The target is the cold shock-like protein CspE from Portunus trituberculatus.

Target sequence: MSSPTHHTGLVKWYNIKAGYGFIHDQQTGDDVFVHAAGLTRSLKENPPREGEELLLNIRESNKGPEARNVARTLEPSLPPQRAPPKTYEGRCRMMTKITLTA

Starting nanobody, numbered sequentially along the chain: DVQLVESGGGLVQPGGSLRLSCAYSGSISSINALDWYRQAPGKERELVAGIVLFADDDADSTNYADSVKGRFTISRDSAKNTVYLQMNSLKPEDTAVYYCNAHLMRGGREKRYWGQGTQVTVSS

Predicted complex (target, then binder):
């Protein structure tokens, strides 16, 4: 299996009211779009601050890269794979919409 | 070069409606998000409504300032490269210059563009 590659990034800005922002990806040197749906629960509750270093995965799309599973670097690792070991195909192993509040 | 052009502003009586348009053009392939801001005289520019234009089959995400929820609706027509702000039940407090603001990626960097603004006046 290819090992998962986690990127680190520095928050350029995140607009809480608009629900999106941009992170500077330290591995690629490019900026990456992040929306609230890509944040882990802790970051939804306490949103990212400018300059904060975060862990993230990259989802490629026809609109360019998007940050997913975005989490704080203070955790020793990203959140555990607590989701049931359903057959995660490698191509979509992380994306589950967060619909808890609806 | 990227251009955002607002239109649809005007003078309207309280309780009336207007639809603002923000047409985007130039050397862009797509937009990640487009927001409407407004600025009344002597006040700071404030976010009114926003739309995140997700890729592929993901549903767009919309959000609104508390002061306009239930009265304003943001929507898009990607075939026309236009985002709309339908403003219903207008109040004198909605009087302001309305600006559209777009965020997108160019050359590996996020970019922000503002339109020139369109005046909305709600008065008897």
């Amino acid at each position: 299996m290819s090992s998962p590659t986690h990127h680190t990034g520095l928050v350029k800005w995140y607009n809480i009211k608009a629900g999106y922002g941009f992170i500077h990806d330290q591995q690629t040197g490019d900026d990456v779009f992040v929306h609230a749906a890509g944040l882990t629960r802790s970051l939804k509750e306490n949103p990212p601050r400018e300059g904060e270093e975060l862990l993230l995965n990259i989802r490629e799309s026809n609109k360019g890269p998007e940050a997913r599973n975005v989490a704080r670097t203070l955790e020793p690792s990203l959140p555990p794979q607590r989701a049931p070991p359903k057959t995660y195909e490698g191509r979509c192993r992380m994306m589950t919409k967060i619909t808890l509040t609806a | 070069d990227v251009q955002l052009v607002e239109s649809g502003g005007g003078l309207v009586q309280p309780g009336g409606s207007l639809r603002l348009s923000c047409a985007y053009s130039g050397s862009i392939s797509s937009i990640n998000a487009l927001d409407w801001y407004r600025q009344a005289p002597g006040k700071e520019r404030e976010l009114v409504a926003g739309i995140v234009l997700f890729a592929d089959d993901d549903a767009d995400s919309t959000n609104y300032a508390d002061s306009v929820k239930g009265r304003f609706t943001i929507s898009r027509d990607s075939a026309k490269n236009t985002v709309y702000l339908q403003m219903n039940s207008l109040k004198p407090e909605d009087t302001a210059v309305y600006y559209c603001n777009a965020h997108l990626m160019r050359g590996g960097r996020e970019k922000r563009y503002w339109g020139q603004g369109t005046q909305v006046t709600v008065s008897s």

Every structure and binding verdict here comes from computation rather than experiment.

## Design 1: Ala55Thr

For Ala55Thr, the predicted binding verdict is neutral. In the binder's CDR2 loop, alanine rests against target Lys63, while the larger threonine also reaches target Asn62. Binder Ser30 picks up a contact with Lys63 too, but these additions bring no clear benefit, and the starting design remains the baseline.

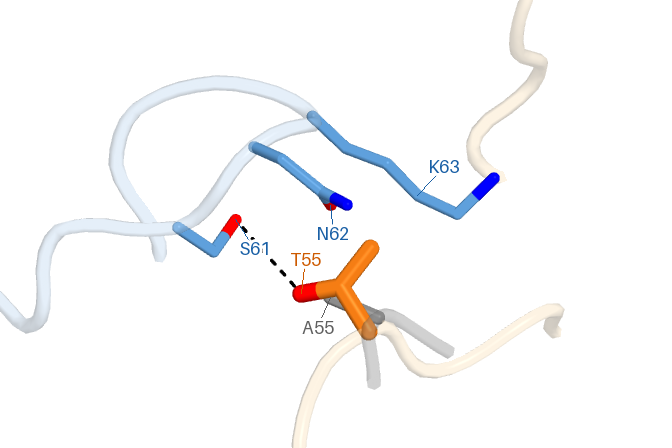
Ala55Thr, with the old side chain in gray, the new one in orange, and target Ser61, Asn62 and Lys63 in blue. Each close-up shows one of several predicted models, with close polar atoms joined by dashes; a bond that most other predictions lack is treated as absent in the text.

## Design 2: Ala33Trp

With Ala33Trp, the nanobody is predicted to bind far worse. Ala33 in CDR1 sits against target Tyr20, and with tryptophan there the binder cannot be placed reliably. The new contacts are therefore unknown, but a space suited to a methyl group probably cannot hold a double ring. Alanine stays.

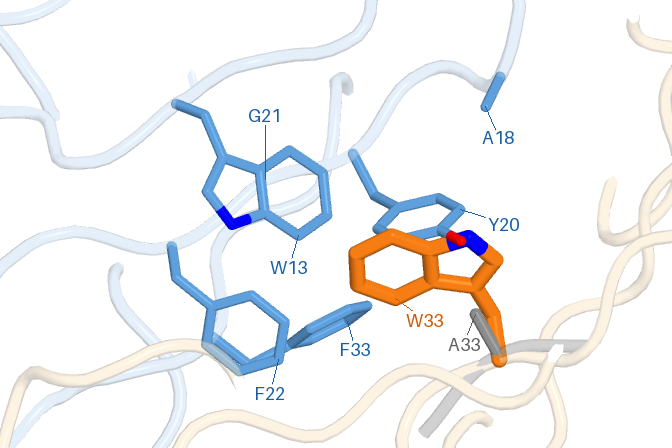
Ala33Trp laid onto the earlier pose, among target residues including Trp13, Tyr20, Phe22 and Phe33.

## Design 3: Asp58Gly

The Asp58Gly design is expected to bind about as strongly as the baseline. Asp58 in CDR2 forms salt bridges with target Arg59 and Arg68, whereas glycine makes no lasting contact. Elsewhere, binder Ser30 gains a contact with target Lys63. The aspartate's bridges seem to add little net benefit, but the mutation is not kept.

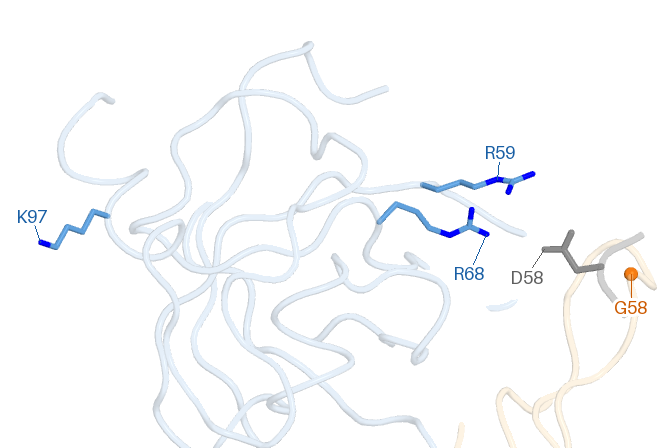
Asp58Gly with target Arg59, Arg68 and Lys97.

## Design 4: Glu110Arg

Glu110Arg sends predicted binding far below the baseline. Glu110 in CDR3 forms a salt bridge with target Lys12, hydrogen-bonds to target Trp13 and lies against the target's Trp13, Phe22 and Asp31, with its backbone also bonded to Asp31. The arginine version yields no trustworthy pose, plausibly because it brings a positive charge toward Lys12. Glutamate stays.

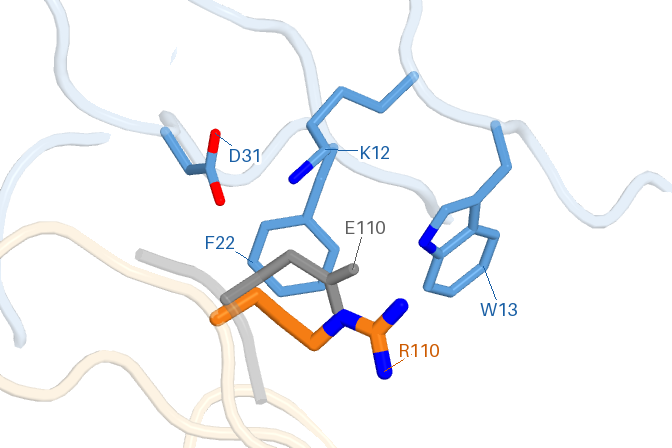
Glu110Arg with target Lys12, Trp13, Phe22 and Asp31.

## Design 5: Asp58Glu

Looking at Asp58Glu, the computed verdict is favorable. Glutamate pairs with target Arg59 and Arg68 just as aspartate does, and binder His103 gains a hydrogen bond to target Tyr20. Since removing the aspartate costs little, the extra methylene may let the charge meet those arginines with better geometry. This design becomes the baseline.

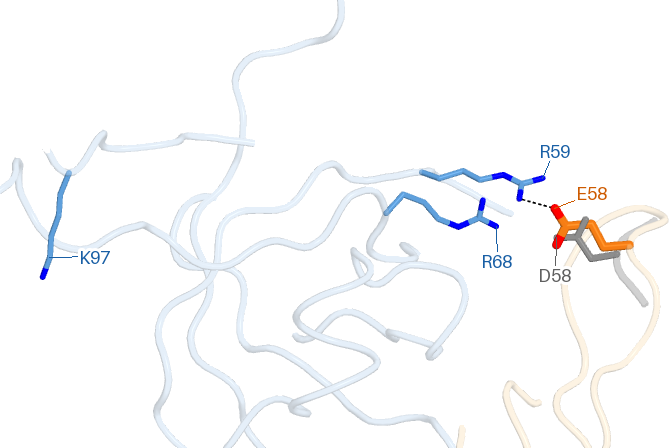
Asp58Glu with target Arg59, Arg68 and Lys97.

## Design 6: Glu110Arg with Glu58

As for Glu110Arg on the new baseline, modelled binding again ends up far worse. This time there is a pose to inspect. Arginine lies against target Trp13, Phe22 and Asp31 and keeps the backbone bond, but loses the salt bridge to Lys12 and the hydrogen bond to Trp13.

Farther away, binder Leu53 and Asp56 lose their respective links to target Lys63 and Arg59, while binder Asn32 gains a hydrogen bond to the Lys63 backbone. Packing apparently cannot replace glutamate's polar contacts, and the mutation is dropped.

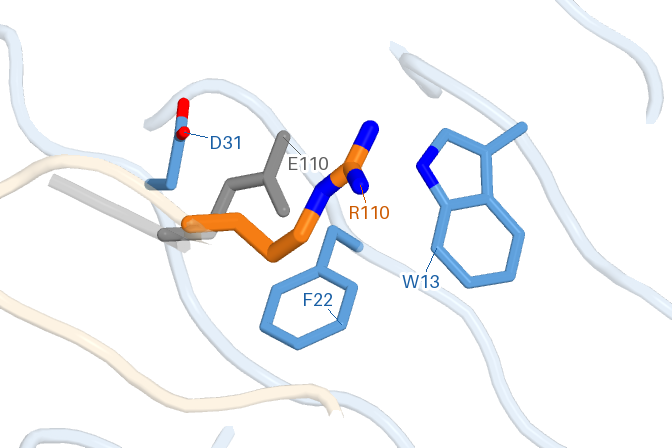
Glu110Arg near target Trp13, Phe22 and Asp31, with the old binder laid onto the new pose.

## Design 7: Asp35Leu

The Asp35Leu design is predicted to bind more weakly than the baseline. Asp35 in CDR1 both touches and hydrogen-bonds to target Tyr20. Leucine keeps the touch but has no polar side-chain atom to pair with the tyrosine, which likely explains the decline. Binder Leu53 also loses its backbone hydrogen bond to target Lys63. Aspartate stays.

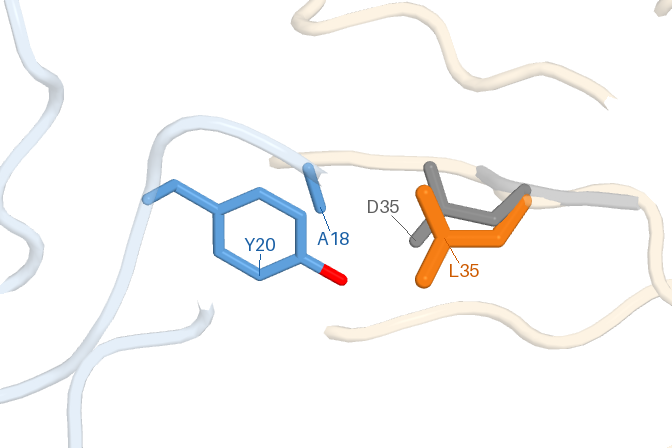
Asp35Leu with target Ala18 and Tyr20.

## Design 8: Ser29Gln

Ser29Gln leaves computed binding flat. This CDR1 position hydrogen-bonds to target Lys63 through its backbone, which glutamine can do as readily as serine. The hydrogen bond from binder His103 to target Tyr20 disappears at no evident cost, and the baseline stands.

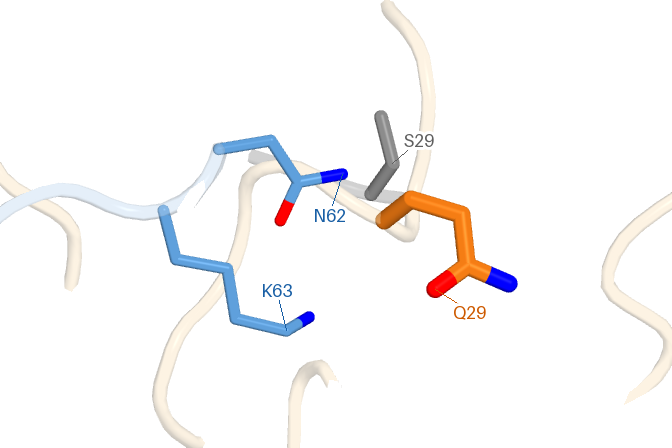
Ser29Gln with target Asn62 and Lys63.

## Design 9: Ile28Val

For Ile28Val, the modelled verdict is neutral. Ile28 in CDR1 only grazes target Lys63, and the shorter valine has no consistent contact, so there seems little to lose. Binder Leu53 gives up its backbone bond to Lys63, suggesting that this bond is dispensable. Isoleucine stays.

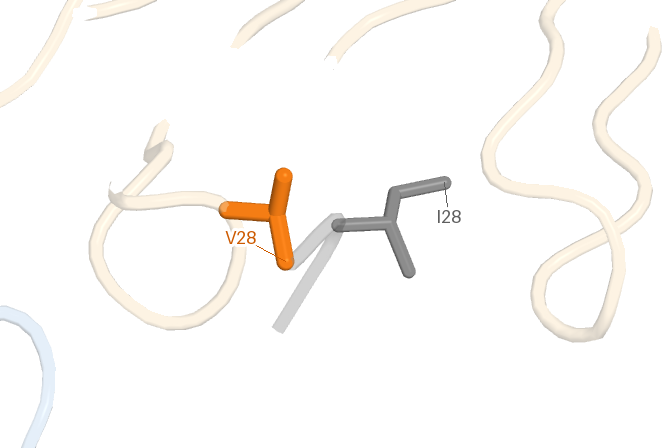
Ile28Val, with the old binder laid onto the new pose and no target residue near enough to draw.

## Design 10: Asp35Asn

With Asp35Asn, the binder is expected to bind about as well as before. Asparagine keeps the hydrogen bond to target Tyr20, although the packing against that residue goes, as does binder Leu53's bond to target Lys63. Set beside the leucine result, this suggests that position 35 needs hydrogen bonding more than negative charge. The baseline keeps Asp35.

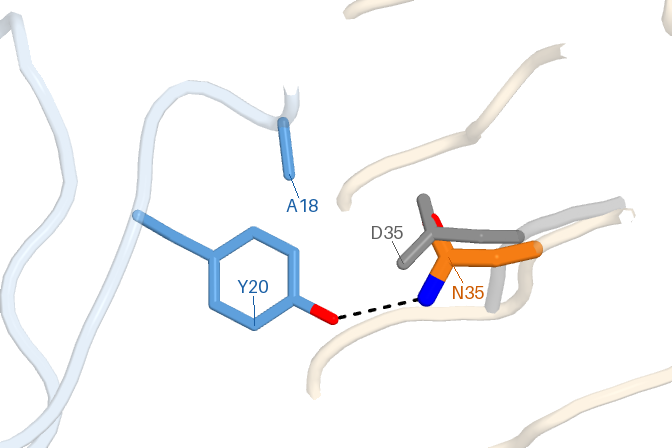
Asp35Asn with target Ala18 and Tyr20.

## Design 11: Met105Leu

The Met105Leu design is predicted to bind more strongly than the baseline. Met105 in CDR3 nestles against target Phe22 and Asp31. Leucine holds both contacts and adds target Gly64 and Pro65, so its branched shape probably fills the space between the aromatic ring and these residues better. Leu105 joins Glu58 in the new baseline.

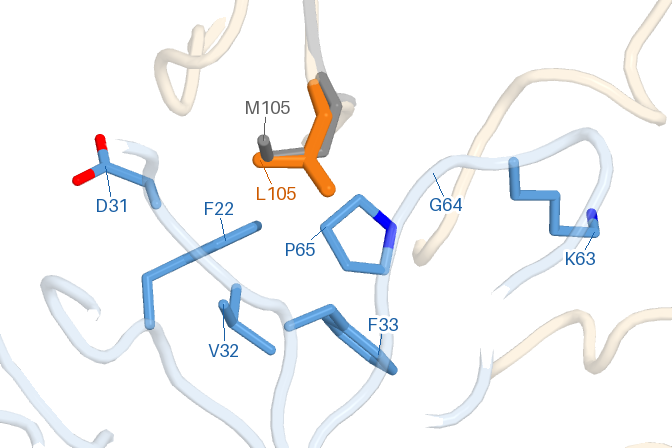
Met105Leu among target residues including Phe22, Asp31, Gly64 and Pro65.

## Design 12: Arg109Lys

Arg109Lys keeps predicted binding level with the baseline. In the current pose, this CDR3 arginine only brushes target Gly29 and Asp31, while lysine hydrogen-bonds to the Gly29 backbone. That bond may do little more than replace one with water. The mutation is not carried forward.

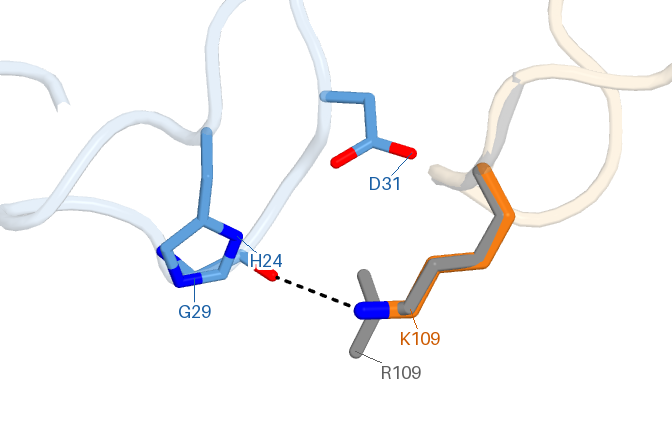
Arg109Lys near target His24, Gly29 and Asp31, with the old binder laid onto the new pose.

## Design 13: His103Asn

Looking at His103Asn, the computed verdict is neutral. His103 in CDR3 sits against the target's aromatic Trp13, Tyr20 and Phe22. Asparagine keeps those neighbors and adds a hydrogen bond to Tyr20.

Elsewhere, binder Tyr37 gains a hydrogen bond to target Asn15, and binder Arg112 meets Trp13. However, binder Ser61 loses its bond to target His35, and binder Asn63 stops packing against target Ala18. The gains and losses may cancel, and histidine stays.

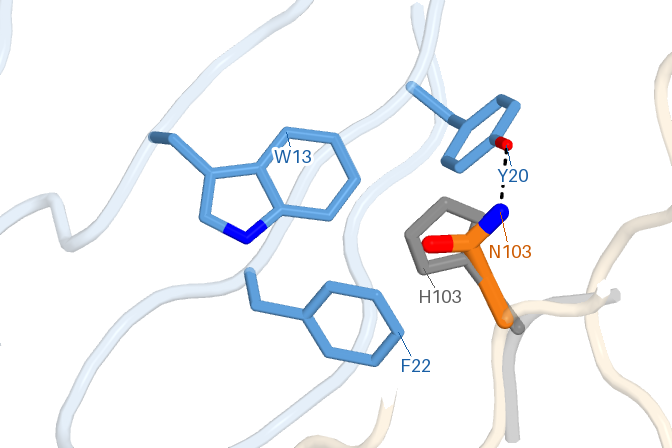
His103Asn with target Trp13, Tyr20 and Phe22.

## Design 14: Asn101Gln

As for Asn101Gln, modelled binding ends up about where it was. Both amides at this CDR3 position only skim target Tyr20, so the extra length seems to offer little. A hydrogen bond appears between binder Tyr37 and target Asn15, but the baseline is unchanged.

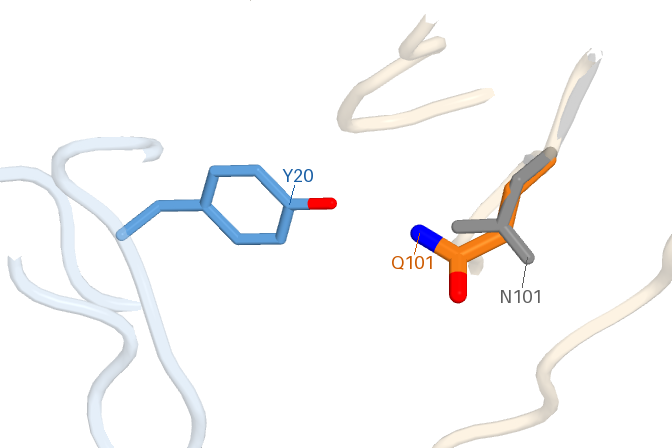
Asn101Gln with target Tyr20.

## Design 15: Asn101Trp

The Asn101Trp design is expected to bind more weakly than the baseline. Despite its size, tryptophan loses even asparagine's faint contact with target Tyr20, and binder Glu110 no longer packs against target Lys12. Since glutamine is tolerated, the bulky ring may disturb CDR3, though the contacts do not establish this. Asparagine stays.

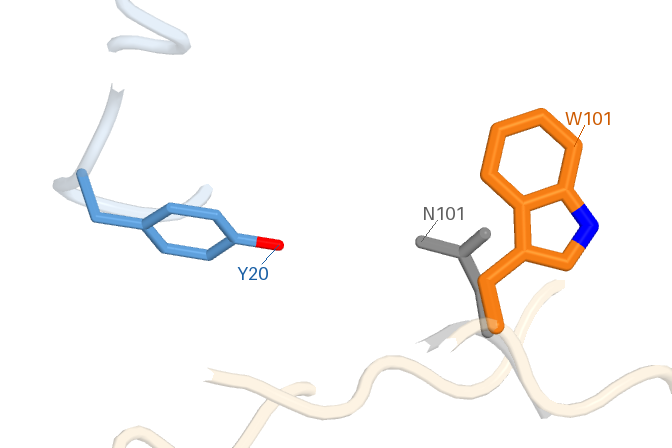
Asn101Trp with target Tyr20.

## Design 16: Phe54Lys

Phe54Lys leaves predicted binding flat. Phe54 in CDR2 leans on target His35, whereas lysine makes only glancing contact with target Lys63. Binder Val52 gains a contact with target Tyr20, and binder Glu58 comes close to the like-charged target Glu66. The ring appears nonessential, but the baseline retains it.

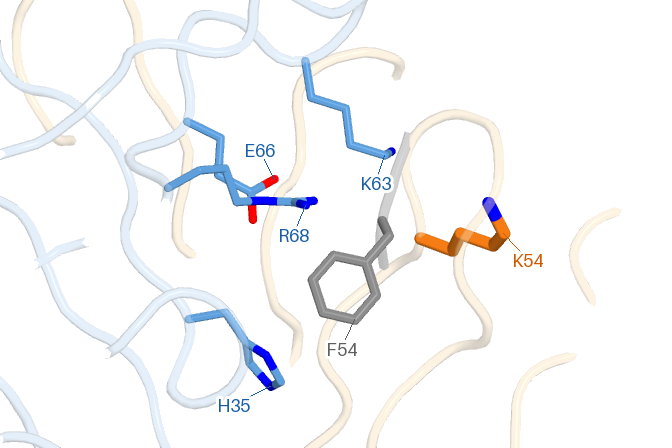
Phe54Lys with target His35, Lys63, Glu66 and Arg68.

## Design 17: Ile31Leu

For Ile31Leu, the computed binding verdict is neutral. Either residue at this CDR1 position hydrogen-bonds to target Lys63 through its backbone, which probably explains the tolerance. Binder Tyr37 again gains a bond to target Asn15 with no clear benefit, and the mutation is not kept.

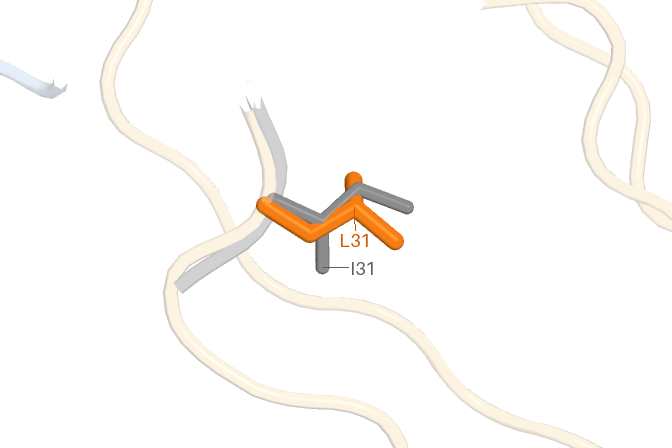
Ile31Leu, with the old binder laid onto the new pose and no target residue near enough to draw.

## What CspE wants from a binder

The best design carries Asp58Glu and Met105Leu. It is predicted to bind far better than the starting nanobody, and its interface is modelled with confidence.

Final sequence: DVQLVESGGGLVQPGGSLRLSCAYSGSISSINALDWYRQAPGKERELVAGIVLFADDEADSTNYADSVKGRFTISRDSAKNTVYLQMNSLKPEDTAVYYCNAHLLRGGREKRYWGQGTQVTVSS

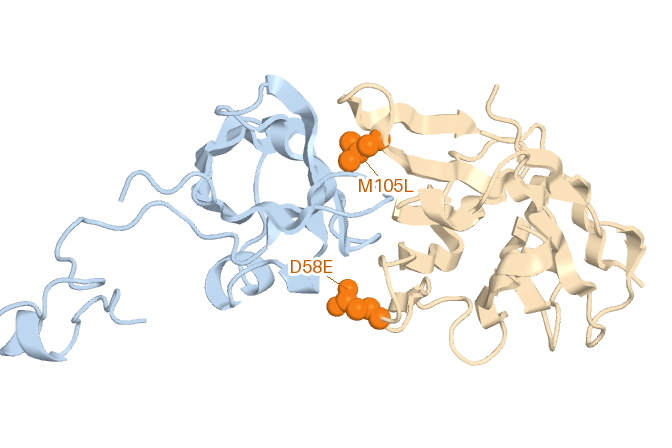
The final complex, with the target in pale blue, the binder in pale orange, and the Asp58Glu and Met105Leu side chains as orange spheres.

The predictions favor a binder that covers the target's aromatic patch of Trp13, Tyr20, Phe22 and Phe33 while pairing with nearby positive charges. In CDR3, that means glutamate at 110 to engage target Lys12 and Trp13, and leucine at 105 to fit against target Phe22, Gly64 and Pro65. Either histidine or asparagine serves at 103.

Facing target Tyr20, the predictions favor a small residue such as alanine at binder position 33 and a hydrogen-bonding aspartate or asparagine at 35. At binder position 58, glutamate suits target Arg59 and Arg68 better than aspartate or glycine does. Binder positions 29 and 31, which bond through the backbone, tolerate the swaps tried, as do 28, 54, 55 and 109.

The changes to avoid, according to the predictions, are arginine at 110, tryptophan at 33 or 101, and a nonpolar residue such as leucine at 35.